User: How does a nanobody grip a mostly helical surface where greasy side chains lie among charged and polar ones? The target is a bacterial anti-sigma factor antagonist.

Target: MNIETKSEGSIHIFIVSGDVDLKSSPQLRQKLQEALKSKPSGLLIDLKACPYIDSSGIATLVEALQTLRSTNGKMAIASPSQRVKDIFEIAHLDGIFPMFPSYETAIASLK

Starting nanobody: QVQLQESGGGLVQAGGSLRLSCAASGQLSADTIPGWFRQAPGKEREFVALIFFGEPLTYYADSVQGRFTISRDNAETTVYLQMNSLKPEDTAVYYCAAIPFDFGEERRPSPYWGQGTQVTVSS

The two are predicted to dock like this:
Amino acid sequence: MNIETKSEGSIHIFIVSGDVDLKSSPQLRQKLQEALKSKPSGLLIDLKACPYIDSSGIATLVEALQTLRSTNGKMAIASPSQRVKDIFEIAHLDGIFPMFPSYETAIASLK
Amino acid sequence: QVQLQESGGGLVQAGGSLRLSCAASGQLSADTIPGWFRQAPGKEREFVALIFFGEPLTYYADSVQGRFTISRDNAETTVYLQMNSLKPEDTAVYYCAAIPFDFGEERRPSPYWGQGTQVTVSS
């Protein structure tokens, strides 16, 4: 798994390539926690190149969301595959994590 | 493969407490996430709480945050929902769920659902 990070103003962007699972989620967690220290207004998680996420990956995103909400920030998920969308829907997390078909629509939701 | 059975529902006065239990017939592995959902008459089933393996990361619906606590025993066979400061709007059938997150090569795994237990909160 590889994570590219960048910023647009107070929005922090994480471009995830490869699976998010028990082996890789600690790397994602570390980067998310570093970004959350600055109390960003938004986190964008780009999953276009992420074919799979397991329960450890979901827990990592839930933890980040809880921290972000405590500082009135927003989270957006960009370009999840149908398989990843199904995973979120089965967990009933689709109403908690706003998901968008593209990076552009996701970033717009955070502004 | 997993069968779930809820217990502990009943009638309680507003402001009261109930503790729901969910017994699993199989092992709840790290690739499943236990949770509680509820369905009030004429409404869709809604999320109440989840508990993740490892660190006790829990997640709650806004409507129950601070009043409900999800937990499980160390034998991973029973999941609990402690419901305090109950309100009439908490009246619903409460369902235990086990949500599989290890999809492997499966297209769409389905959650395991219990049969439900009725909780009625009178004003």
């Amino acid at each position: 798994m590889n994570i590219e990070t960048k910023s647009e103003g107070s929005i922090h962007i994480f471009i995830v390539s490869g699976d998010v699972d028990l082996k890789s989620s600690p790397q994602l967690r570390q980067k998310l926690q570093e970004a959350l220290k600055s109390k960003p207004s938004g986190l964008l998680i780009d999953l276009k190149a992420c074919p799979y996420i397991d329960s450890s990956g979901i827990a990592t995103l839930v933890e980040a969301l809880q921290t972000l909400r405590s500082t009135n920030g927003k989270m957006a998920i960009a370009s999840p595959s149908q398989r990843v969308k199904d995973i979120f829907e089965i967990a009933h997390l689709d109403g908690i994590f706003p998901m968008f078909p593209s990076y552009e629509t996701a970033i717009a939701s955070l502004k | 493969q997993v069968q779930l059975q809820e217990s502990g529902g009943g009638l309680v006065q507003a402001g009261g407490s109930l503790r729901l239990s969910c017994a699993a017939s199989g092992q709840l592995s790290a690739d499943t996430i236990p949770g509680w959902f509820r369905q009030a008459p004429g409404k869709e089933r809604e999320f109440v709480a989840l508990i993740f393996f490892g660190e006790p990361l829990t997640y709650y619906a806004d409507s129950v945050q601070g009043r409900f606590t999800i937990s499980r025993d160390n034998a991973e066979t029973t999941v609990y929902l402690q419901m305090n400061s109950l309100k009439p709007e908490d009246t619903a059938v409460y369902y235990c769920a086990a949500i599989p997150f290890d999809f492997g090569e499966e297209r769409r795994p389905s959650p395991y659902w219990g049969q439900g237990t009725q909780v009625t909160v009178s004003s």

Expert: It has to cover the greasy parts while leaving polar groups access to partners or water. All structures here are predicted, and every verdict on binding is computed from their interfaces, not measured. Numbering is sequential along each chain, without an antibody scheme. Each candidate makes substitutions in the template, the best nanobody so far.

User: What does Tyr59Gly in CDR2 do?

Expert: It is predicted to impair binding. Tyrosine lies against the target's Val62, Gln66 and Ile96 and hydrogen-bonds to its Arg69. Glycine can do neither job, and no reliable pose emerges.

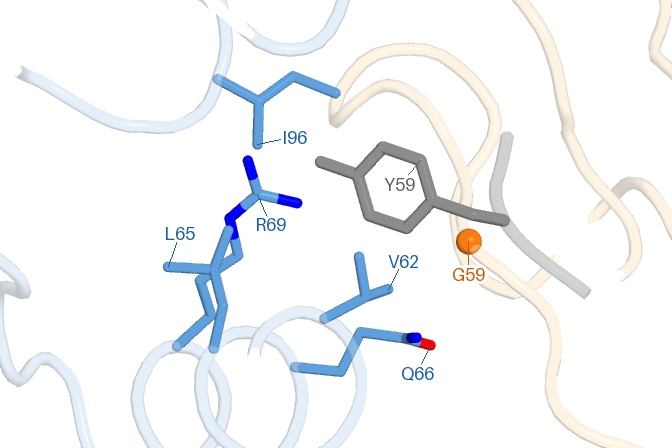
Tyr59Gly near target Val62, Gln66, Arg69 and Ile96, with the old side chain gray, the new residue orange and target residues blue. The close-ups each come from a single predicted structure, whose polar contacts are dashed; the text follows the consensus of the predictions, so the two can differ.

User: And Pro109Val in CDR3?

Expert: The predicted effect is positive, so Val109 enters the template. Valine only grazes the target's Ile90, where proline sat firmly. Binder Tyr59 gains target Leu65, but binder Arg108 loses its salt bridge to target Glu89, so the contacts leave the gain unexplained.

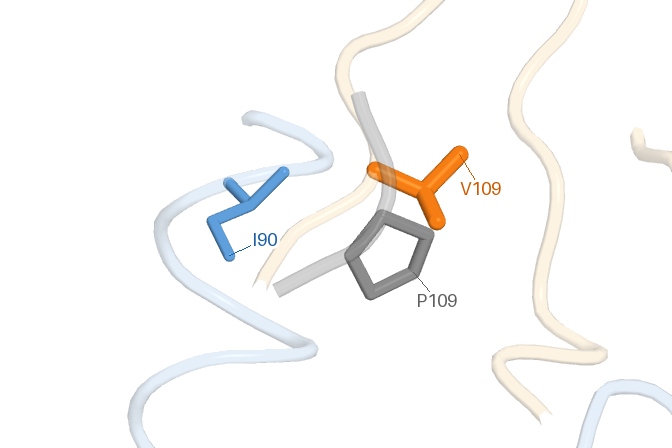
Pro109Val beside target Ile90.

User: What about Pro111Ile, further along that loop?

Expert: This candidate is predicted to bind far worse. Proline rests on the target's Ile90 and Ala91, whereas isoleucine yields no dependable pose. Pro111 stays.

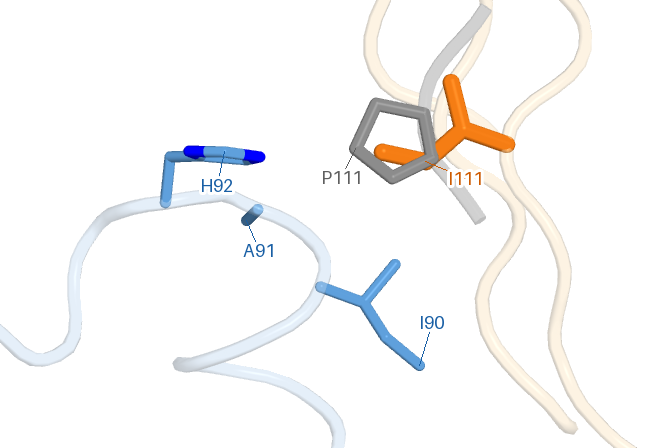
Pro111Ile with target Ile90, Ala91 and His92.

User: How does Phe103Gly in CDR3 fare?

Expert: It is predicted to improve binding and is carried forward. The ring touched the target's Ile87; glycine makes no lasting contact, and binder Val109 now reaches Ile87. Removing bulk may let the loop settle differently.

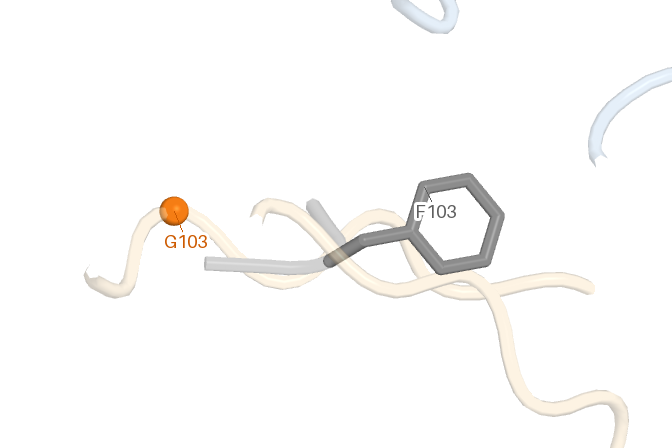
Phe103Gly, with the old binder laid onto the new pose.

User: What happens with Leu57Met in CDR2?

Expert: It is predicted to destabilize the complex greatly. Methionine meets the target's Ala59 and Glu63 as leucine does, but the pose shifts. Binder Tyr59 loses packing with target Leu65 and Arg69, and binder Arg107 loses its salt bridge to target Asp19.

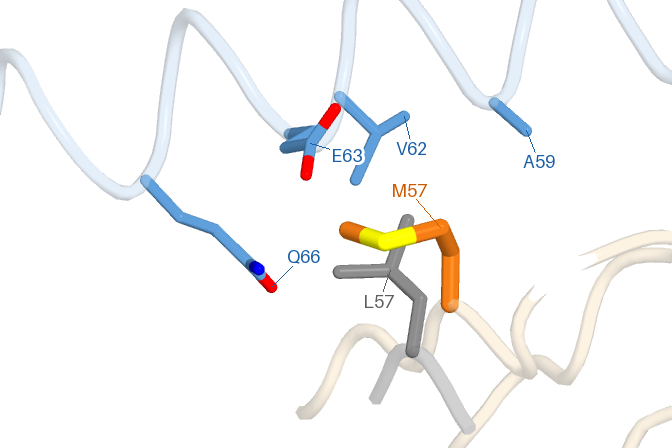
Leu57Met among target Ala59, Val62, Glu63 and Gln66.

User: And Leu57Pro?

Expert: The predicted effect is strongly negative. Proline keeps those two target neighbors, yet binder Tyr59 loses the same packing and binder Phe47 leaves target Ile96. Despite new backbone hydrogen bonds, both replacements fall short, suggesting that leucine's shape helps seat the surrounding residues.

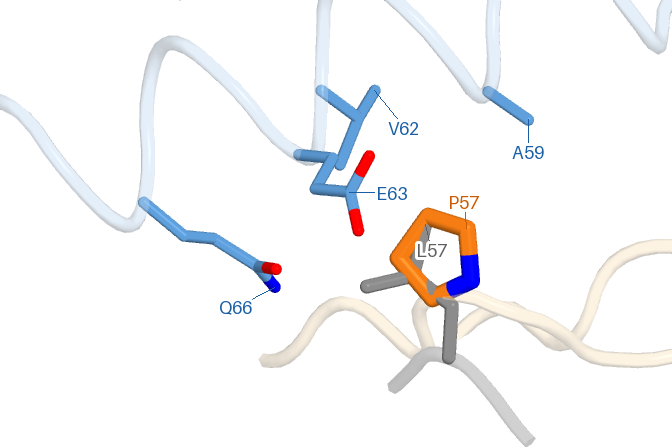
Leu57Pro among target Ala59, Val62, Glu63 and Gln66.

User: What does Pro111Ile do on the present template?

Expert: Here it is predicted to be advantageous, and it is kept. Proline contacted the target's Ile90, while isoleucine reaches its His92. Only Gly103 distinguishes this candidate from the earlier attempt, so perhaps a roomier, more flexible loop accommodates the branched side chain.

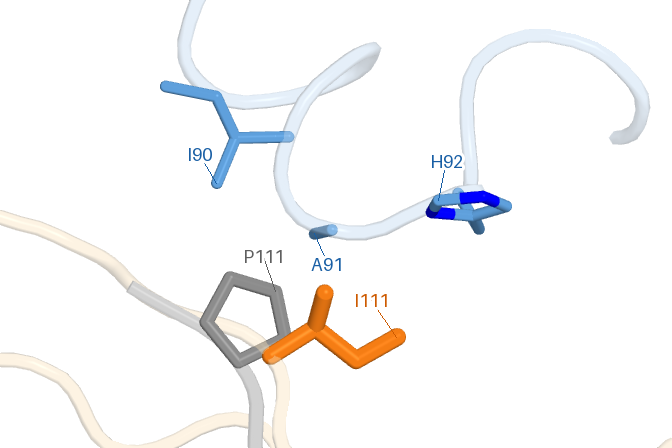
Pro111Ile with target Ile90, Ala91 and His92.

User: What about Phe101Tyr in CDR3?

Expert: It is predicted to be highly damaging. Phenylalanine nestles among the target's Asp54, Ser55, Ile58 and Ile87. Tyrosine merely brushes the first two, the pose moves, and binder Ile33 and Phe52 lose target Ile58. The hydroxyl probably fits poorly in this snug, partly greasy spot.

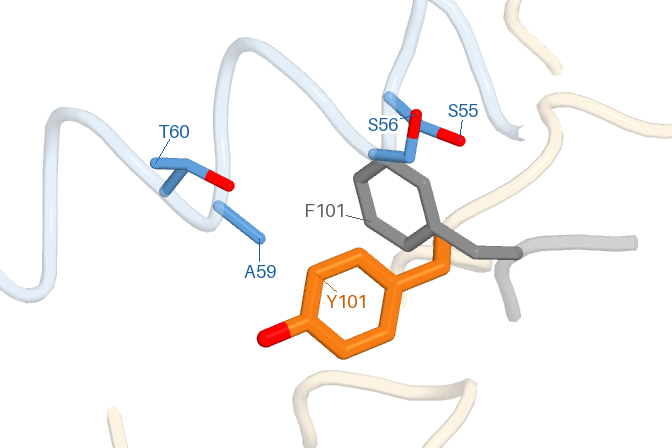
Phe101Tyr near target Ser55, Ser56, Ala59 and Thr60, with the old binder laid onto the new pose.

User: And Ala30Asp in CDR1?

Expert: It is predicted to be tolerated, with no gain, so the template stands. Either residue only skims the target's Ser55, presumably leaving the charge in water.

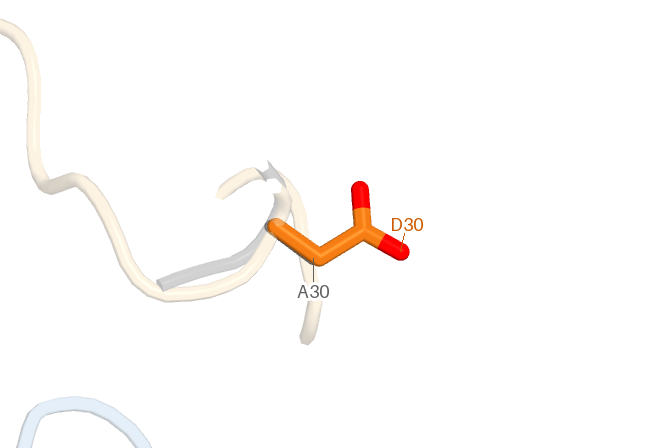
The Ala30Asp substitution in close-up.

User: How do Phe101Lys and Ile111Thr fare together?

Expert: The pair is predicted to impair binding severely, leaving no trustworthy pose. Lysine puts a charge where the ring met the target's Ile58 and Ile87, and threonine shrinks the side chain facing its His92. Either could be responsible.

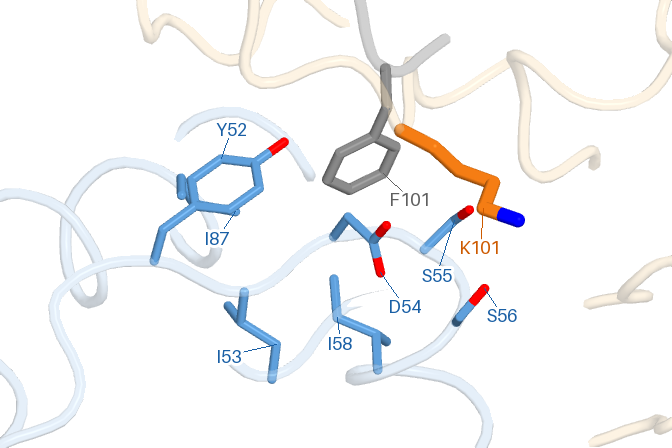
Phe101Lys near target Asp54, Ser55, Ile58 and Ile87, with the variant laid onto the earlier design's pose.

User: What does Phe52Pro in CDR2 do?

Expert: This candidate is predicted to bind much worse, and its placement is uncertain. Phenylalanine covers the target's Ile58, Ala59 and Val62. Proline likely cannot span that patch and may distort the loop.

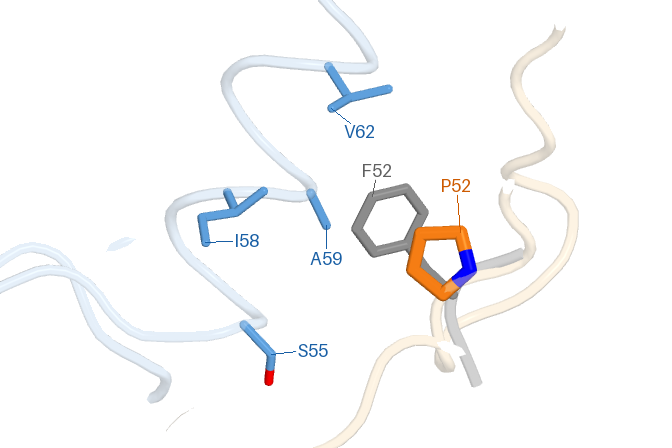
Phe52Pro near target Ile58, Ala59 and Val62, with the variant laid onto the earlier design's pose.

User: What about Glu55Val in CDR2 with Ser110Tyr in CDR3?

Expert: The predicted effect is neutral, and neither is adopted. Valine grazes the target's Ala59, where glutamate had no steady partner. Tyrosine, like serine, just brushes its Ile90, so the added greasy surface seems little used.

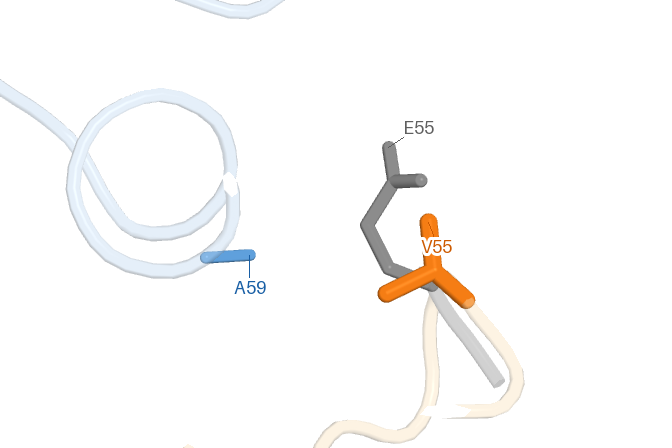
Glu55Val beside target Ala59.

User: And Thr58Glu in CDR2 with Ser110Lys?

Expert: Together they are predicted to be tolerated, without displacing the template. Binder position 58 hydrogen-bonds to the target's Gln66 through its backbone, which glutamate preserves. Lysine stays marginal to target Ile90, although binder Val109 and Ile111 lose packing.

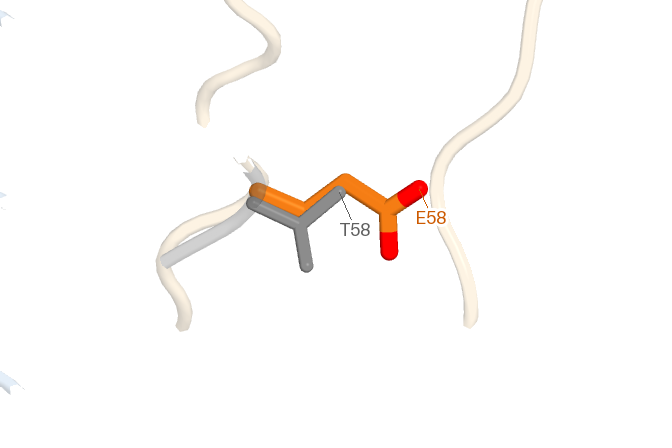
The Thr58Glu substitution in close-up.

User: What happens with Phe52Tyr plus Arg107His in CDR3?

Expert: They are predicted to destabilize the complex severely, and no convincing pose remains. One brings a hydroxyl to the target's greasy Ile58 and Val62; the other removes the arginine that pairs with its Asp19. Their effects cannot be separated.

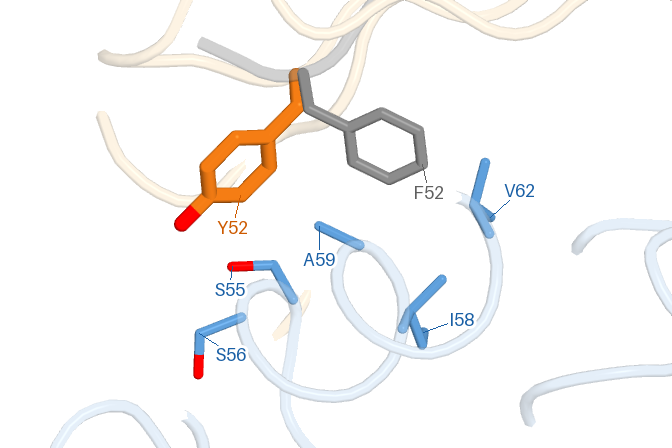
Binder Phe52Tyr near target Ile58, Ala59 and Val62.

User: And Arg107Pro alone?

Expert: It is predicted to be very damaging. Arginine forms the salt bridge and leans on the target's Tyr52, despite the like charge of target Arg83 nearby. Proline holds no steady contact, and binder Val109 and Ile111 lose packing. Arginine's reach and charge may anchor the loop.

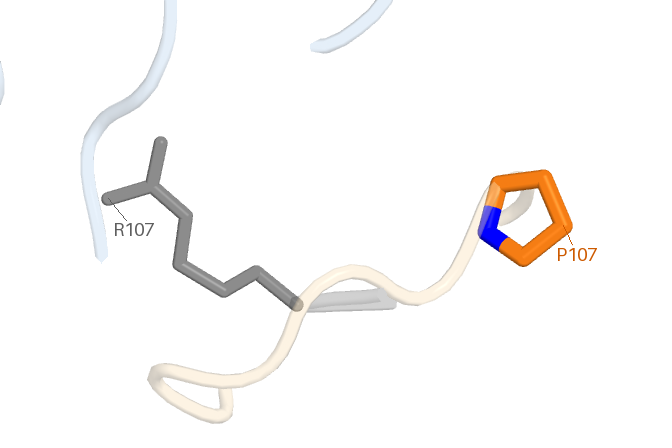
Arg107Pro, with the old binder laid onto the new pose.

User: How does Ile33Tyr in CDR1 fare?

Expert: The predicted effect is heavily negative. Isoleucine fits against the target's Ser55 and Ile58, while tyrosine gives no reliable pose, plausibly because its ring is too large.

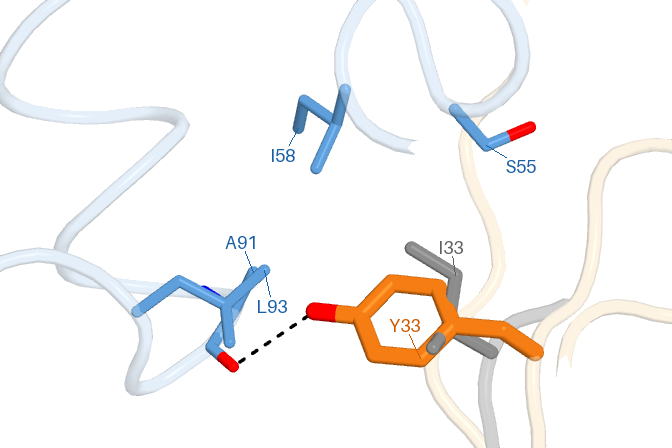
Ile33Tyr among target Ser55, Ile58, Ala91 and Leu93.

User: What about Pro34Phe in CDR1 with Asp102Thr in CDR3?

Expert: This candidate is predicted to bind better and becomes the template. Neither residue at binder position 34 holds the target, and threonine, like aspartate, only grazes target Tyr52. Elsewhere, binder Glu55 gains a salt bridge to target Arg29, and binder Asp31 gains a backbone hydrogen bond to target Ser55 while nearing the like-charged target Asp54. The benefit looks indirect and cannot be assigned to either substitution.

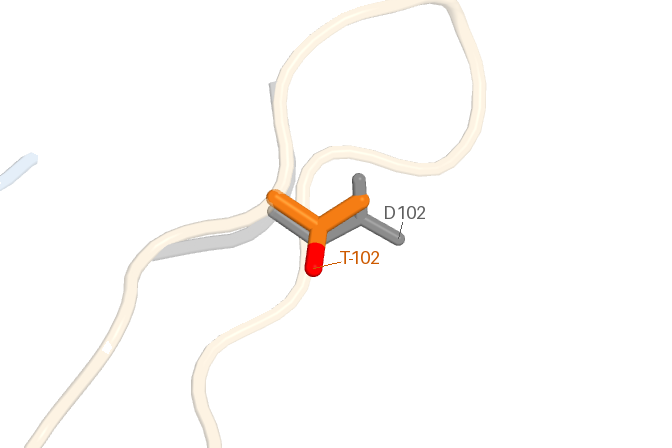
The Asp102Thr substitution in close-up.

User: And Arg108Ser in CDR3?

Expert: Predicted binding is about unchanged, so arginine stays. It has no steady partner in this template, and serine just brushes the target's Tyr52. Binder Ile111 loses target Ile90 and Ala91 without evident cost.

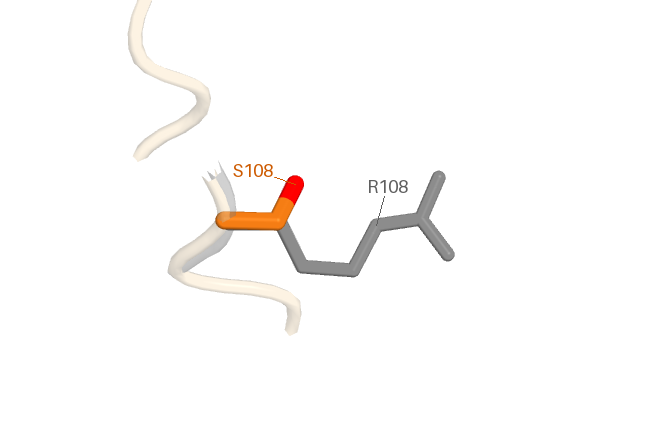
The Arg108Ser substitution in close-up.

User: What does Asp31Leu in CDR1 do?

Expert: It is predicted to be tolerated but brings no advantage. Leucine keeps the backbone hydrogen bond to the target's Ser55 and removes the charge beside its Asp54, suggesting that this repulsion matters little.

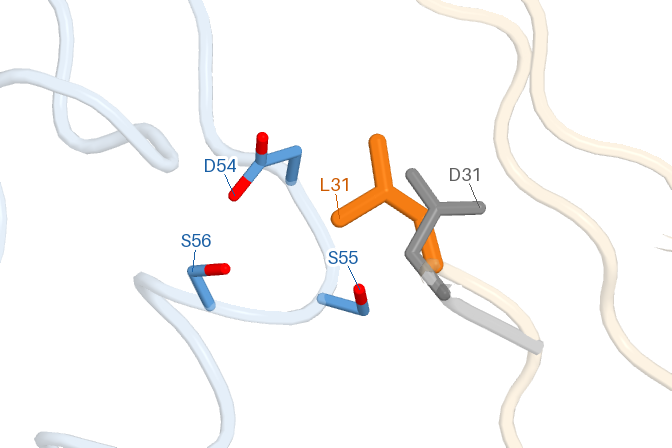
Asp31Leu near target Asp54, Ser55 and Ser56.

User: Which design is best overall?

Expert: The template carrying Pro34Phe, Asp102Thr, Phe103Gly, Pro109Val and Pro111Ile. It is predicted to bind far better than the starting nanobody, with a confidently modelled interface.

Final nanobody: QVQLQESGGGLVQAGGSLRLSCAASGQLSADTIFGWFRQAPGKEREFVALIFFGEPLTYYADSVQGRFTISRDNAETTVYLQMNSLKPEDTAVYYCAAIPFTGGEERRVSIYWGQGTQVTVSS

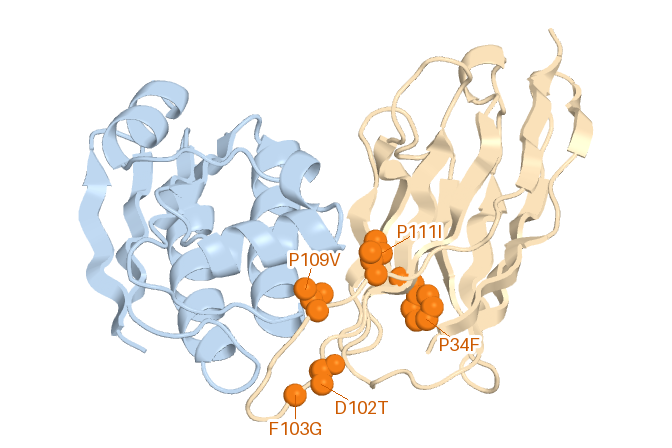
The final complex, with the target pale blue, the binder pale orange and side chains that differ from the start as orange spheres.

User: What does this target want from a binder?

Expert: The predictions favor closely fitted hydrophobic side chains: binder Ile33, Phe52 and Phe101 around target Ile58, and binder Leu57 against target Ala59 and Val62. Binder Tyr59 supplies both a ring for packing and a hydrogen bond to target Arg69, while binder Arg107 offers a long, positive side chain to target Asp19.

In CDR3, they favor branched Val109 and Ile111 along the target's Ile87, Ile90, Ala91 and His92, with Ile111 helping only once Gly103 is present. Phe34 and Thr102 are favored as a pair. Binder positions 30, 31, 55, 58, 108 and 110 accept the substitutions tried.

The predictions argue against a hydroxyl on binder Phe101, a large ring at 33, glycine at 59, methionine at 57, and proline at 52, 57 or 107.